# Reading a minibinder interface one mutation at a time

The target was a putative transcription factor of the WD40-like family from Mesangiospermae.

Target sequence, possibly a single domain of the protein: MASLPLKKNYRCVPSLQPFYSGGAFAVSSDGSFIACASGESINIVDASNSSVRSTLEGDSEAVTALTLSPDDKLLFSSGHSRLIRVWDLSTFKCVRSWKGHDGPVMGMACHPSGGYLATAGADKKVIVWDVAGSFATHHFKGHQGVVSSLLFHPDPTKQILFSASHDTTVNVWDLDTKKRVATLTEHNSTVTSMALSEDGRTLLTAGRDKARLI

Starting sequence of the 68-residue minibinder: GKDIEIPLNFGKLLEEAKEVSPSLALLYQSLMQAAEQEGGEFSDEFEDQAQRIFAQVIMKKIDIARRS

Structure prediction before any mutation:
Amino acid sequence: MASLPLKKNYRCVPSLQPFYSGGAFAVSSDGSFIACASGESINIVDASNSSVRSTLEGDSEAVTALTLSPDDKLLFSSGHSRLIRVWDLSTFKCVRSWKGHDGPVMGMACHPSGGYLATAGADKKVIVWDVAGSFATHHFKGHQGVVSSLLFHPDPTKQILFSASHDTTVNVWDLDTKKRVATLTEHNSTVTSMALSEDGRTLLTAGRDKARLI
Amino acid sequence: GKDIEIPLNFGKLLEEAKEVSPSLALLYQSLMQAAEQEGGEFSDEFEDQAQRIFAQVIMKKIDIARRS
């Protein structure tokens, strides 16, 4: 519910200046900063005081996917331009870019080892990239709609990727065997978000119909 | 997969986020204030974004409970 705005003669409490109004975000693993898409730009926000450390010029079109490397030193971004970019957060510079999808990229995740990046989007494909070399290592097909969310199993020794789609399903992929090992069909509408417990035993999936624990 | 529904209670999300992640709390606070500046309507887009933050908060609460 919206709160009432400032309406007092005696109150002078500055509101938080909004740095995030929706869209892609990534929170650093140590909690010290947040990366947020803002149209075509990306804000790097200090979590202790909400100040913007830097604004990255992001892309020429909307940025719709962000993820951080597990050491919080690299930011990966993509979106409507289909360019995948790697940003060095010590310099705030883009150090690599490449393409691989035939449509907007809507989801990204970095493997907890730091060695793989997964991307997915409107072309219904899930692609996994070697981070160091920026080349594709896996191509996963099978979703029937936009792939909007990706998540790796948090154990760095496991090679398991989850993908959620507008086709109402979540697929589970095994990078070692290069195969889909499960399809979760419990939602009746678009699955929009996922989260996984650190022990890997509980997956939360959410869509407009409901949120579920698995 | 279980068909266990979780109620989406955004009224307490800020306080719950503060308990587990100051960063998620700050993010959600900024989202709420941006929505208020746009006229105070909680659109489908706002709810989708709040749900993403909610999912991470719930999972951090589960993680904390399992450590204790």

Nothing here was measured: every structure and every effect on binding was a computed prediction.

## 1. Q to I at position 51

Binder Q51, on helix 3, hydrogen-bonded to target T192 and the backbone of G207, and rested against A206. With isoleucine there, the prediction was that the binder may well bind the target more avidly.

I51 gave up the hydrogen bonds and lay against target A206 and R208. A nonpolar side chain probably suited the alanine methyl group and the arginine's hydrocarbon stem. The binder's N-terminal strand also changed its backbone pairing, with K2 now bonded to target L213 and I4 to target A211. This mutant became the parent sequence.

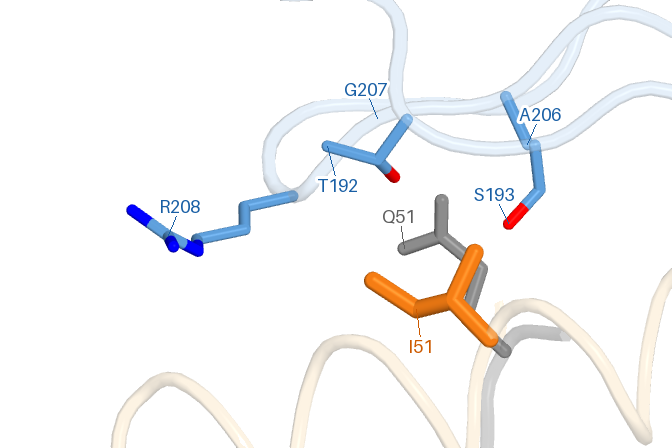
Q to I at position 51, with the old side chain in gray, the new one in orange, and target T192, S193, A206, G207 and R208 in blue. Dashes in these pictures mark polar contacts in a single prediction; the text counts only contacts that most of the models share.

## 2. L to F at position 27

Binder L27, on helix 2, sat among the hydrophobic target residues F19, Y20, F25 and I34. What phenylalanine did, basically, was reduce predicted binding.

F27 kept those neighbors and also reached target V27 and C36. The rigid ring may have crowded a site that leucine already filled well, so touching more residues need not mean a better fit. L27 was kept.

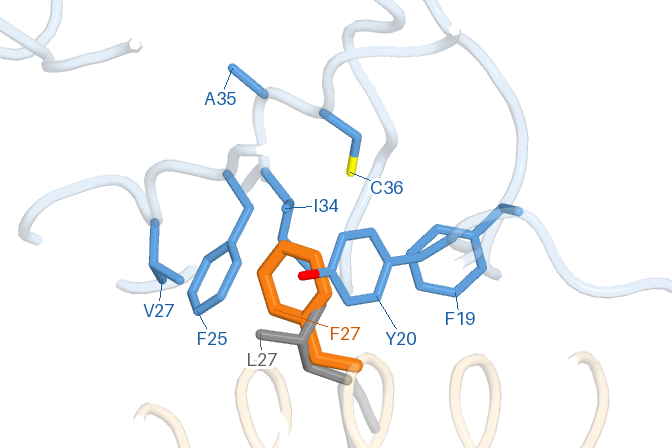
L to F at position 27, among target F19, Y20, F25, V27, I34 and C36.

## 3. R to K at position 66

Binder R66, at the end of helix 3, formed a salt bridge with target D199 and hydrogen bonds with S197 and T202, close to the similarly charged R201. The computed binding outlook for lysine was likely neutral.

K66 held on to target D199 and T202 but lost the bond to S197. Either positive side chain apparently sufficed beside this acidic loop. The parent sequence stood.

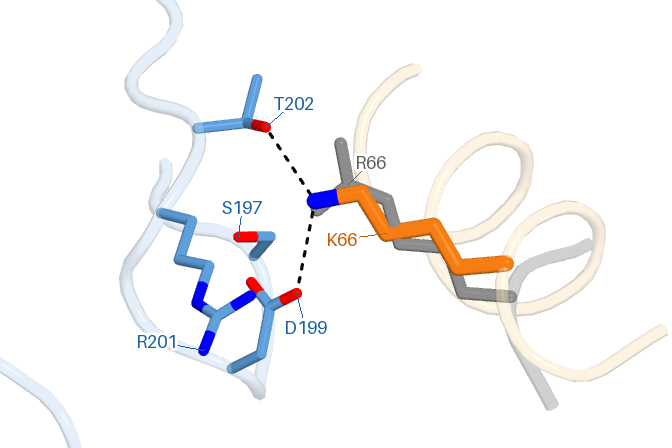
R to K at position 66, with target S197, D199, R201 and T202.

## 4. R to M at position 52

Binder R52, on helix 3, touched target F25 and S193 and hydrogen-bonded to the F25 backbone. With methionine, the binder was expected to bind much as before.

M52 retained only its contact with target F25, suggesting that the nonpolar stretch of arginine did much of the work. The binder's N-terminal strand also slipped, with I4 replacing K2 as the backbone partner of target L213. The mutation was not kept.

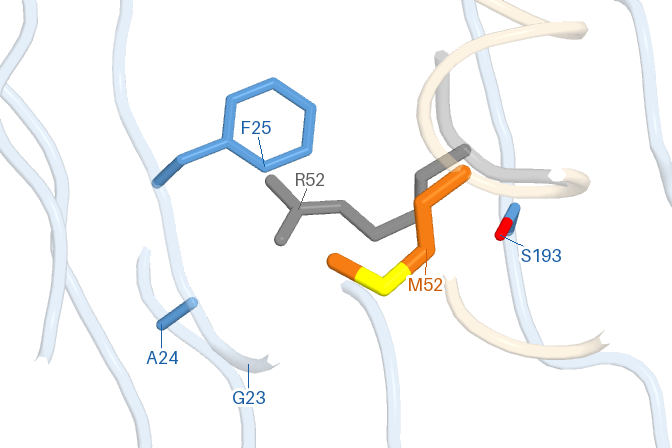
R to M at position 52, with target G23, A24, F25 and S193.

## 5. G to W at position 1

Binder G1 only grazed target R212 and L213. What tryptophan did, in the prediction, was weaken binding.

W1 found no lasting partner on the target, so the contacts did not explain the loss. One possibility is that a bulky ring was awkward on a chain end with no pocket to receive it. G1 stayed.

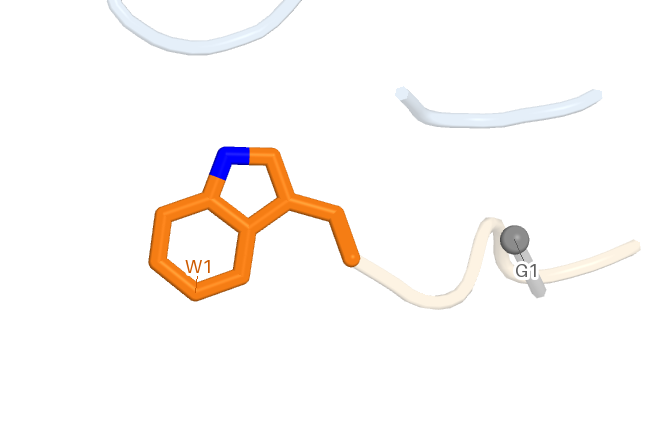
G to W at position 1, with the old binder laid onto the new pose and no target residue near enough to draw.

## 6. S to T at position 23

Binder S23, on helix 2, lay against target I34. For threonine, the predicted binding outlook was likely neutral.

T23 also reached target V27, G31 and A47 and hydrogen-bonded to the G31 backbone, while binder L26 lost touch with target S50. There seemed to be room for an extra methyl group, but little reward for it. The parent sequence kept serine.

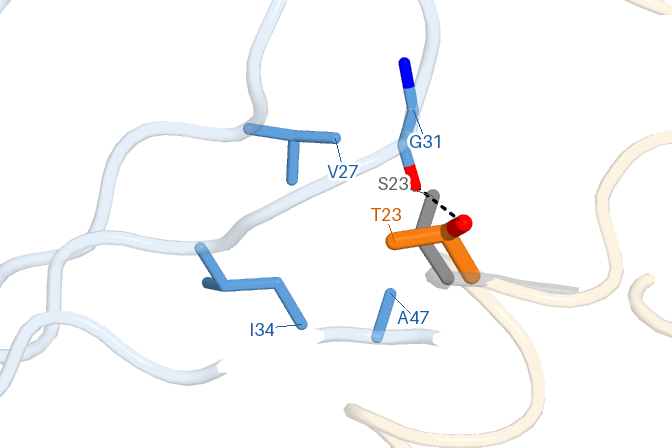
S to T at position 23, with target V27, G31, I34 and A47.

## 7. K to E at position 2

Binder K2, in the N-terminal loop, paired backbone to backbone with target L213. With the charge reversed, the modelled binder held the target about as well as before.

E2 merely brushed target L213 and I214, and binder I4 took over the pairing with L213. Because such bonds use main-chain atoms, a nearby residue could plausibly stand in at little cost. The mutation was set aside.

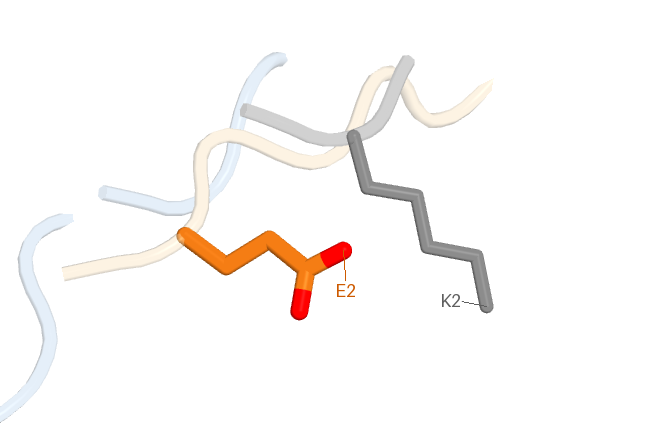
K to E at position 2, with the old binder overlaid on the new pose and no target residue within drawing range.

## 8. K to D at position 2

This mutant replaced the same binder lysine, the backbone partner of target L213, with a shorter acid. What aspartate did, basically, was leave predicted binding as it was.

D2 made only glancing contact with target L213, which again paired with binder I4. Together, the two acidic mutants suggested that charge at position 2 mattered little. K2 remained.

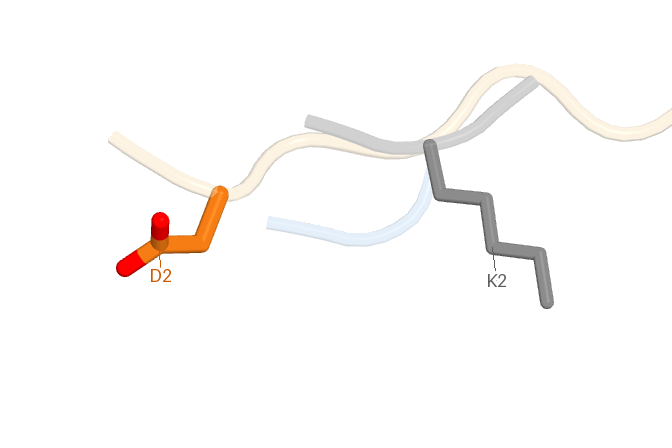
K to D at position 2, with the old binder laid onto the new pose and no target residue close enough to show.

## 9. D to Q at position 3

Binder D3, also in the N-terminal loop, formed a salt bridge with target R212. The modelled binding outlook for glutamine was likely neutral.

Q3 hydrogen-bonded to target E186, the strand slipped again, and binder E5 picked up a salt bridge with target R212. That exchange of partners may have covered for the missing charge. The parent sequence was unchanged.

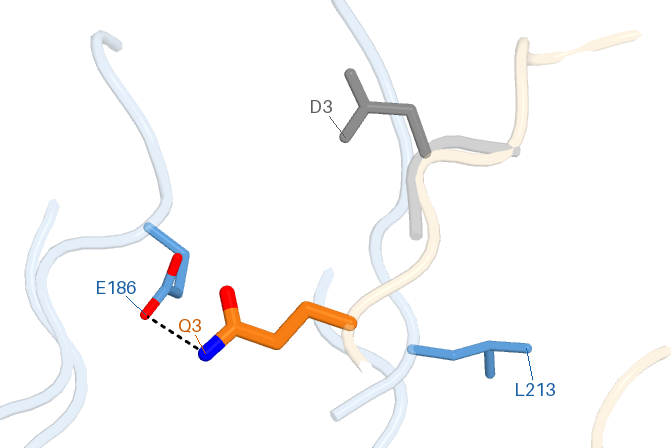
D to Q at position 3, with target E186 and L213 and the old binder overlaid on the new pose.

## 10. M to W at position 59

Binder M59, on helix 3, nestled among target A195, L196, S197, T202 and L204. With tryptophan, the binder was predicted to bind far less avidly.

W59 still touched target A195, L196 and S197, but lost T202 and L204 and met E198 instead. Binder R52 also lost its hydrogen bond to the target F25 backbone. The broad ring probably could not settle where slender, flexible methionine had fitted. M59 was retained.

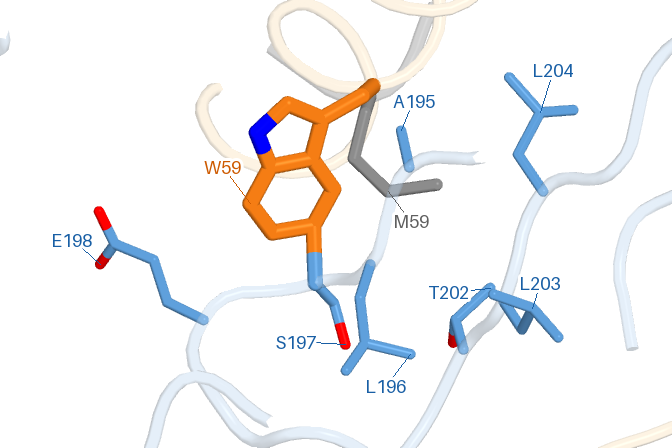
M to W at position 59, with target A195 to E198 and T202 to L204.

## 11. D to W at position 44

Binder D44, on helix 3, leaned against target R208. What tryptophan did here was leave computed binding essentially unchanged.

W44 leaned on the same target residue. Both an acid and an aromatic ring can interact favorably with arginine, and this site presumably had room for either. The mutation was not carried forward.

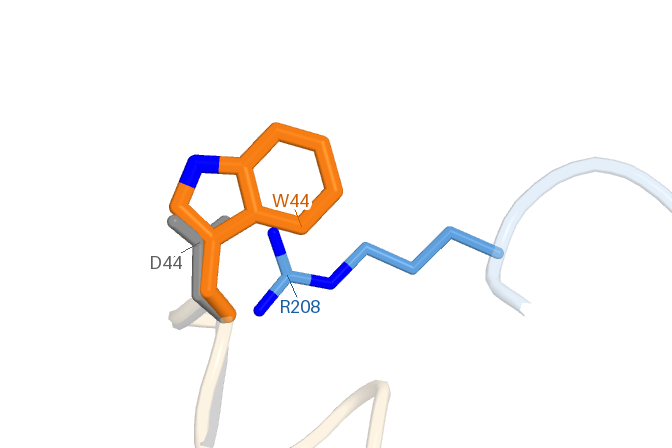
D to W at position 44, beside target R208.

## 12. M to Y at position 59

Tyrosine was next to replace binder M59, which contacted target A195, L196, S197, T202 and L204. The predicted binding outlook was strongly negative.

Y59 gained a hydrogen bond to the target L196 backbone but, like tryptophan, lost T202 and L204. The bond from binder R52 to target F25 disappeared again too. The shared pattern suggested a site shaped for a flexible chain, where a new hydrogen bond could not make up for a poorly fitting ring. Methionine stayed.

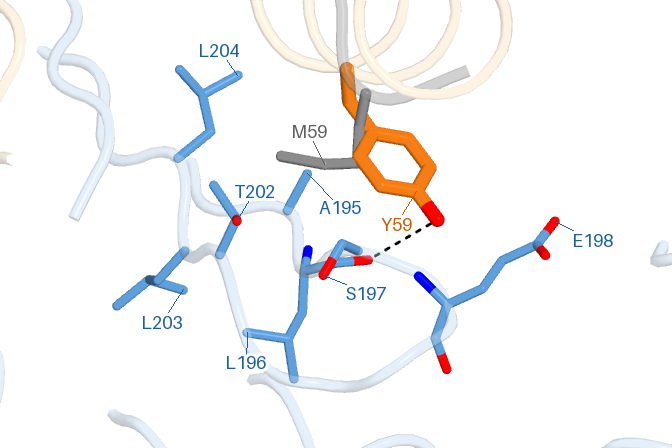
M to Y at position 59, with target A195 to E198 and T202 to L204.

## 13. D to V at position 3

This mutant exchanged binder D3, the salt-bridge partner of target R212, for a small hydrophobic residue. With valine, the binder was expected to bind just about as before.

V3 rested against target E186, and binder E5 once more bridged to target R212. As with glutamine, the neighboring acid appeared to make the charge at position 3 dispensable. The parent sequence stood.

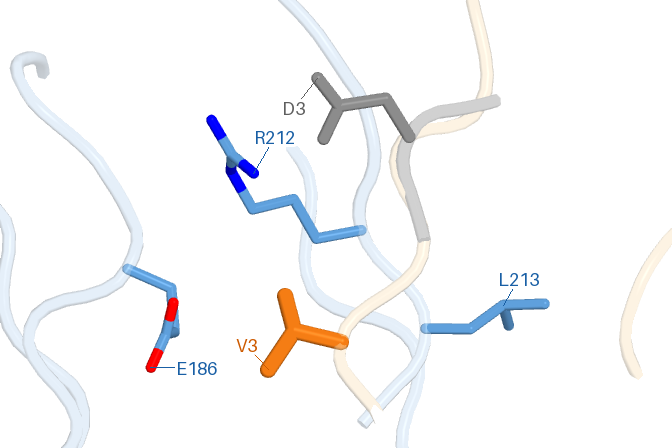
D to V at position 3, with target E186, R212 and L213 and the old binder laid onto the new pose.

## 14. S to K at position 30

Binder S30, on helix 2, touched target F19 and Y20 and hydrogen-bonded to their backbone. What lysine did, basically, was leave modelled binding where it was.

K30 lost the hydrogen bonds but stayed against both aromatic residues, while binder A34 and Q37 lost contact with target P18. Lysine's long hydrocarbon stem may have offset these losses. S30 was kept.

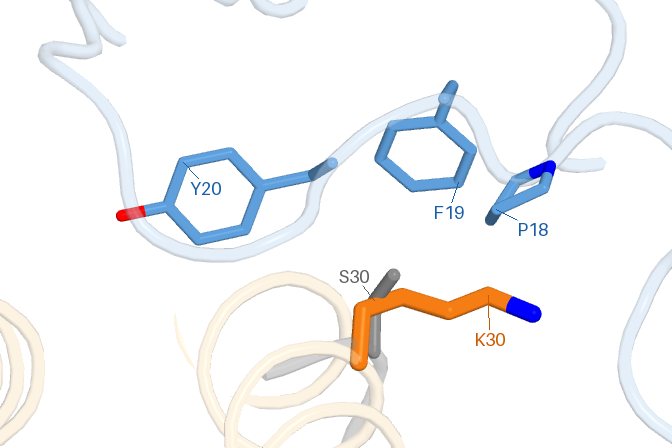
S to K at position 30, with target P18, F19 and Y20.

## 15. Q to Y at position 37

Binder Q37, farther along helix 2, touched target P18. For tyrosine, the computed binding outlook was likely neutral.

Y37 kept target P18 and added Q17. Aromatic rings often stack well on proline, but this loop contact was perhaps too peripheral to matter. The mutation was not adopted.

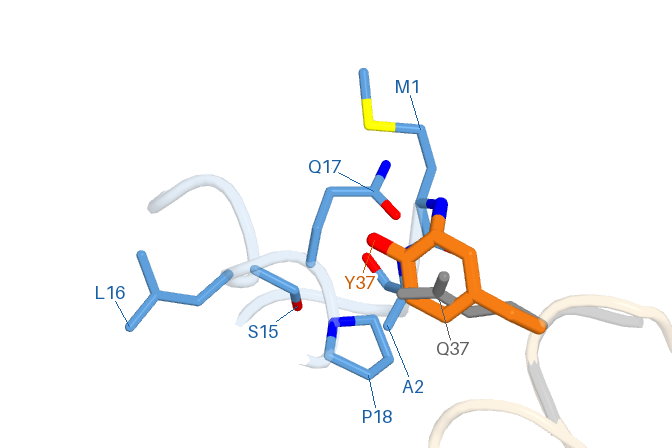
Q to Y at position 37, with target residues including S15, L16, Q17 and P18.

## 16. F to Q at position 46

Binder F46, on helix 3, set its ring against S21 in a target loop. With glutamine, the prediction was that the binder may well hold the target more tightly.

Q46 hydrogen-bonded to the backbone of target S21, probably giving a polar group a partner that phenylalanine could not supply. Binder I4 also took over the pairing with target L213, but that shift had accompanied neutral and unfavorable mutants alike, making it a less likely cause. This mutant became the parent sequence.

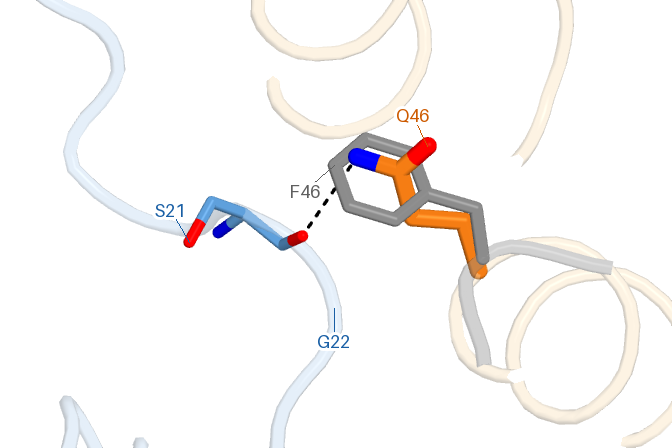
F to Q at position 46, with target S21 and G22.

## 17. S to A at position 23

In the new parent sequence, binder S23 touched target V27 and I34 and hydrogen-bonded to the G31 backbone. What alanine did was leave predicted binding about the same.

A23 kept target V27 and I34 without the hydrogen bond. Since serine, threonine and alanine all served, a small side chain seemed sufficient, with or without a hydroxyl. S23 remained.

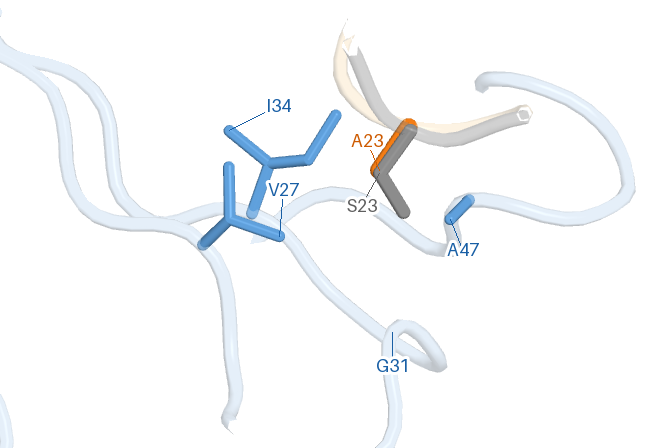
S to A at position 23, with target V27, G31, I34 and A47.

## 18. I to W at position 4

Binder I4, in the N-terminal strand, shared a backbone hydrogen bond with target L213. The predicted binding outlook for tryptophan was likely neutral.

W4 made the same bond, as might be expected of a contact that ran through the main chain. The mutation was not kept.

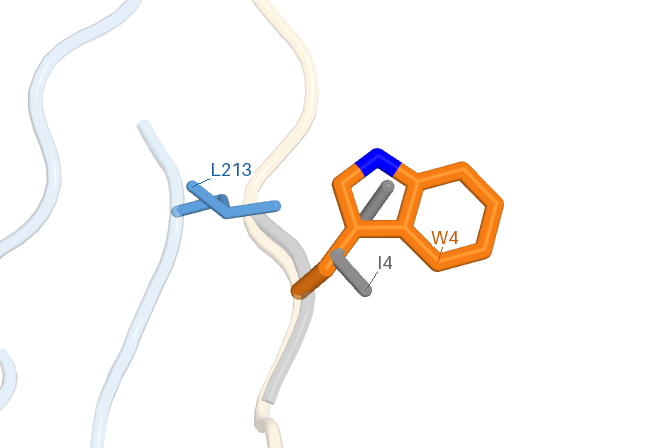
I to W at position 4, beside target L213.

## The final design and what this target wants

The best design overall was mutant 16, which carried Q to I at position 51 and F to Q at position 46. It was predicted to bind far better than the starting sequence, and its interface was modelled with confidence.

Final sequence: GKDIEIPLNFGKLLEEAKEVSPSLALLYQSLMQAAEQEGGEFSDEQEDQAIRIFAQVIMKKIDIARRS

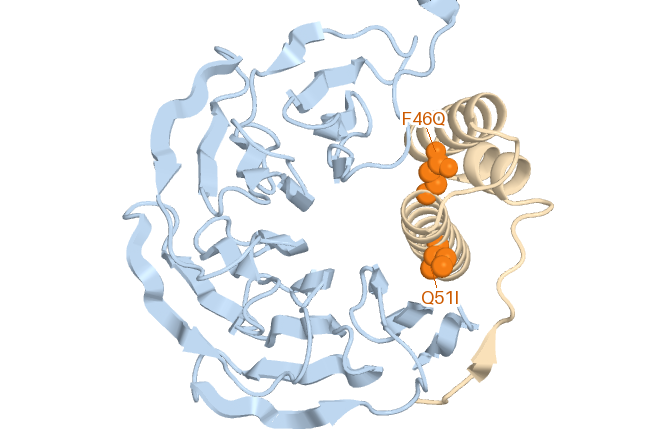
The whole final complex, with the target in pale blue, the binder in pale orange, and the side chains that differ from the start as orange spheres.

The predictions favored aliphatic side chains of moderate size at the nonpolar sites tested. These were binder L27 against target F19, Y20, F25 and I34, binder I51 against target A206 and R208, and binder M59 reaching target T202 and L204. Binder I53, I58 and I62 extended this surface over target F25, L204 and L213, though they were never varied.

Beside the target's loops, the predictions favored glutamine over phenylalanine at binder position 46, where it could bond to the target S21 backbone. They accepted either arginine or lysine at binder position 66, opposite target D199. The binder's strand paired with target A211 and L213 through its backbone, and the substitutions tried at binder positions 2, 3 and 4 made little difference. Neither did small residues at position 23 or the changes at 30, 37, 44 and 52.

The predictions disfavored tryptophan at binder position 1, phenylalanine at 27 and, above all, tryptophan or tyrosine at 59. No added aromatic ring improved predicted binding, and both gains appeared to come from matching a side chain's polarity to the patch of target it faced.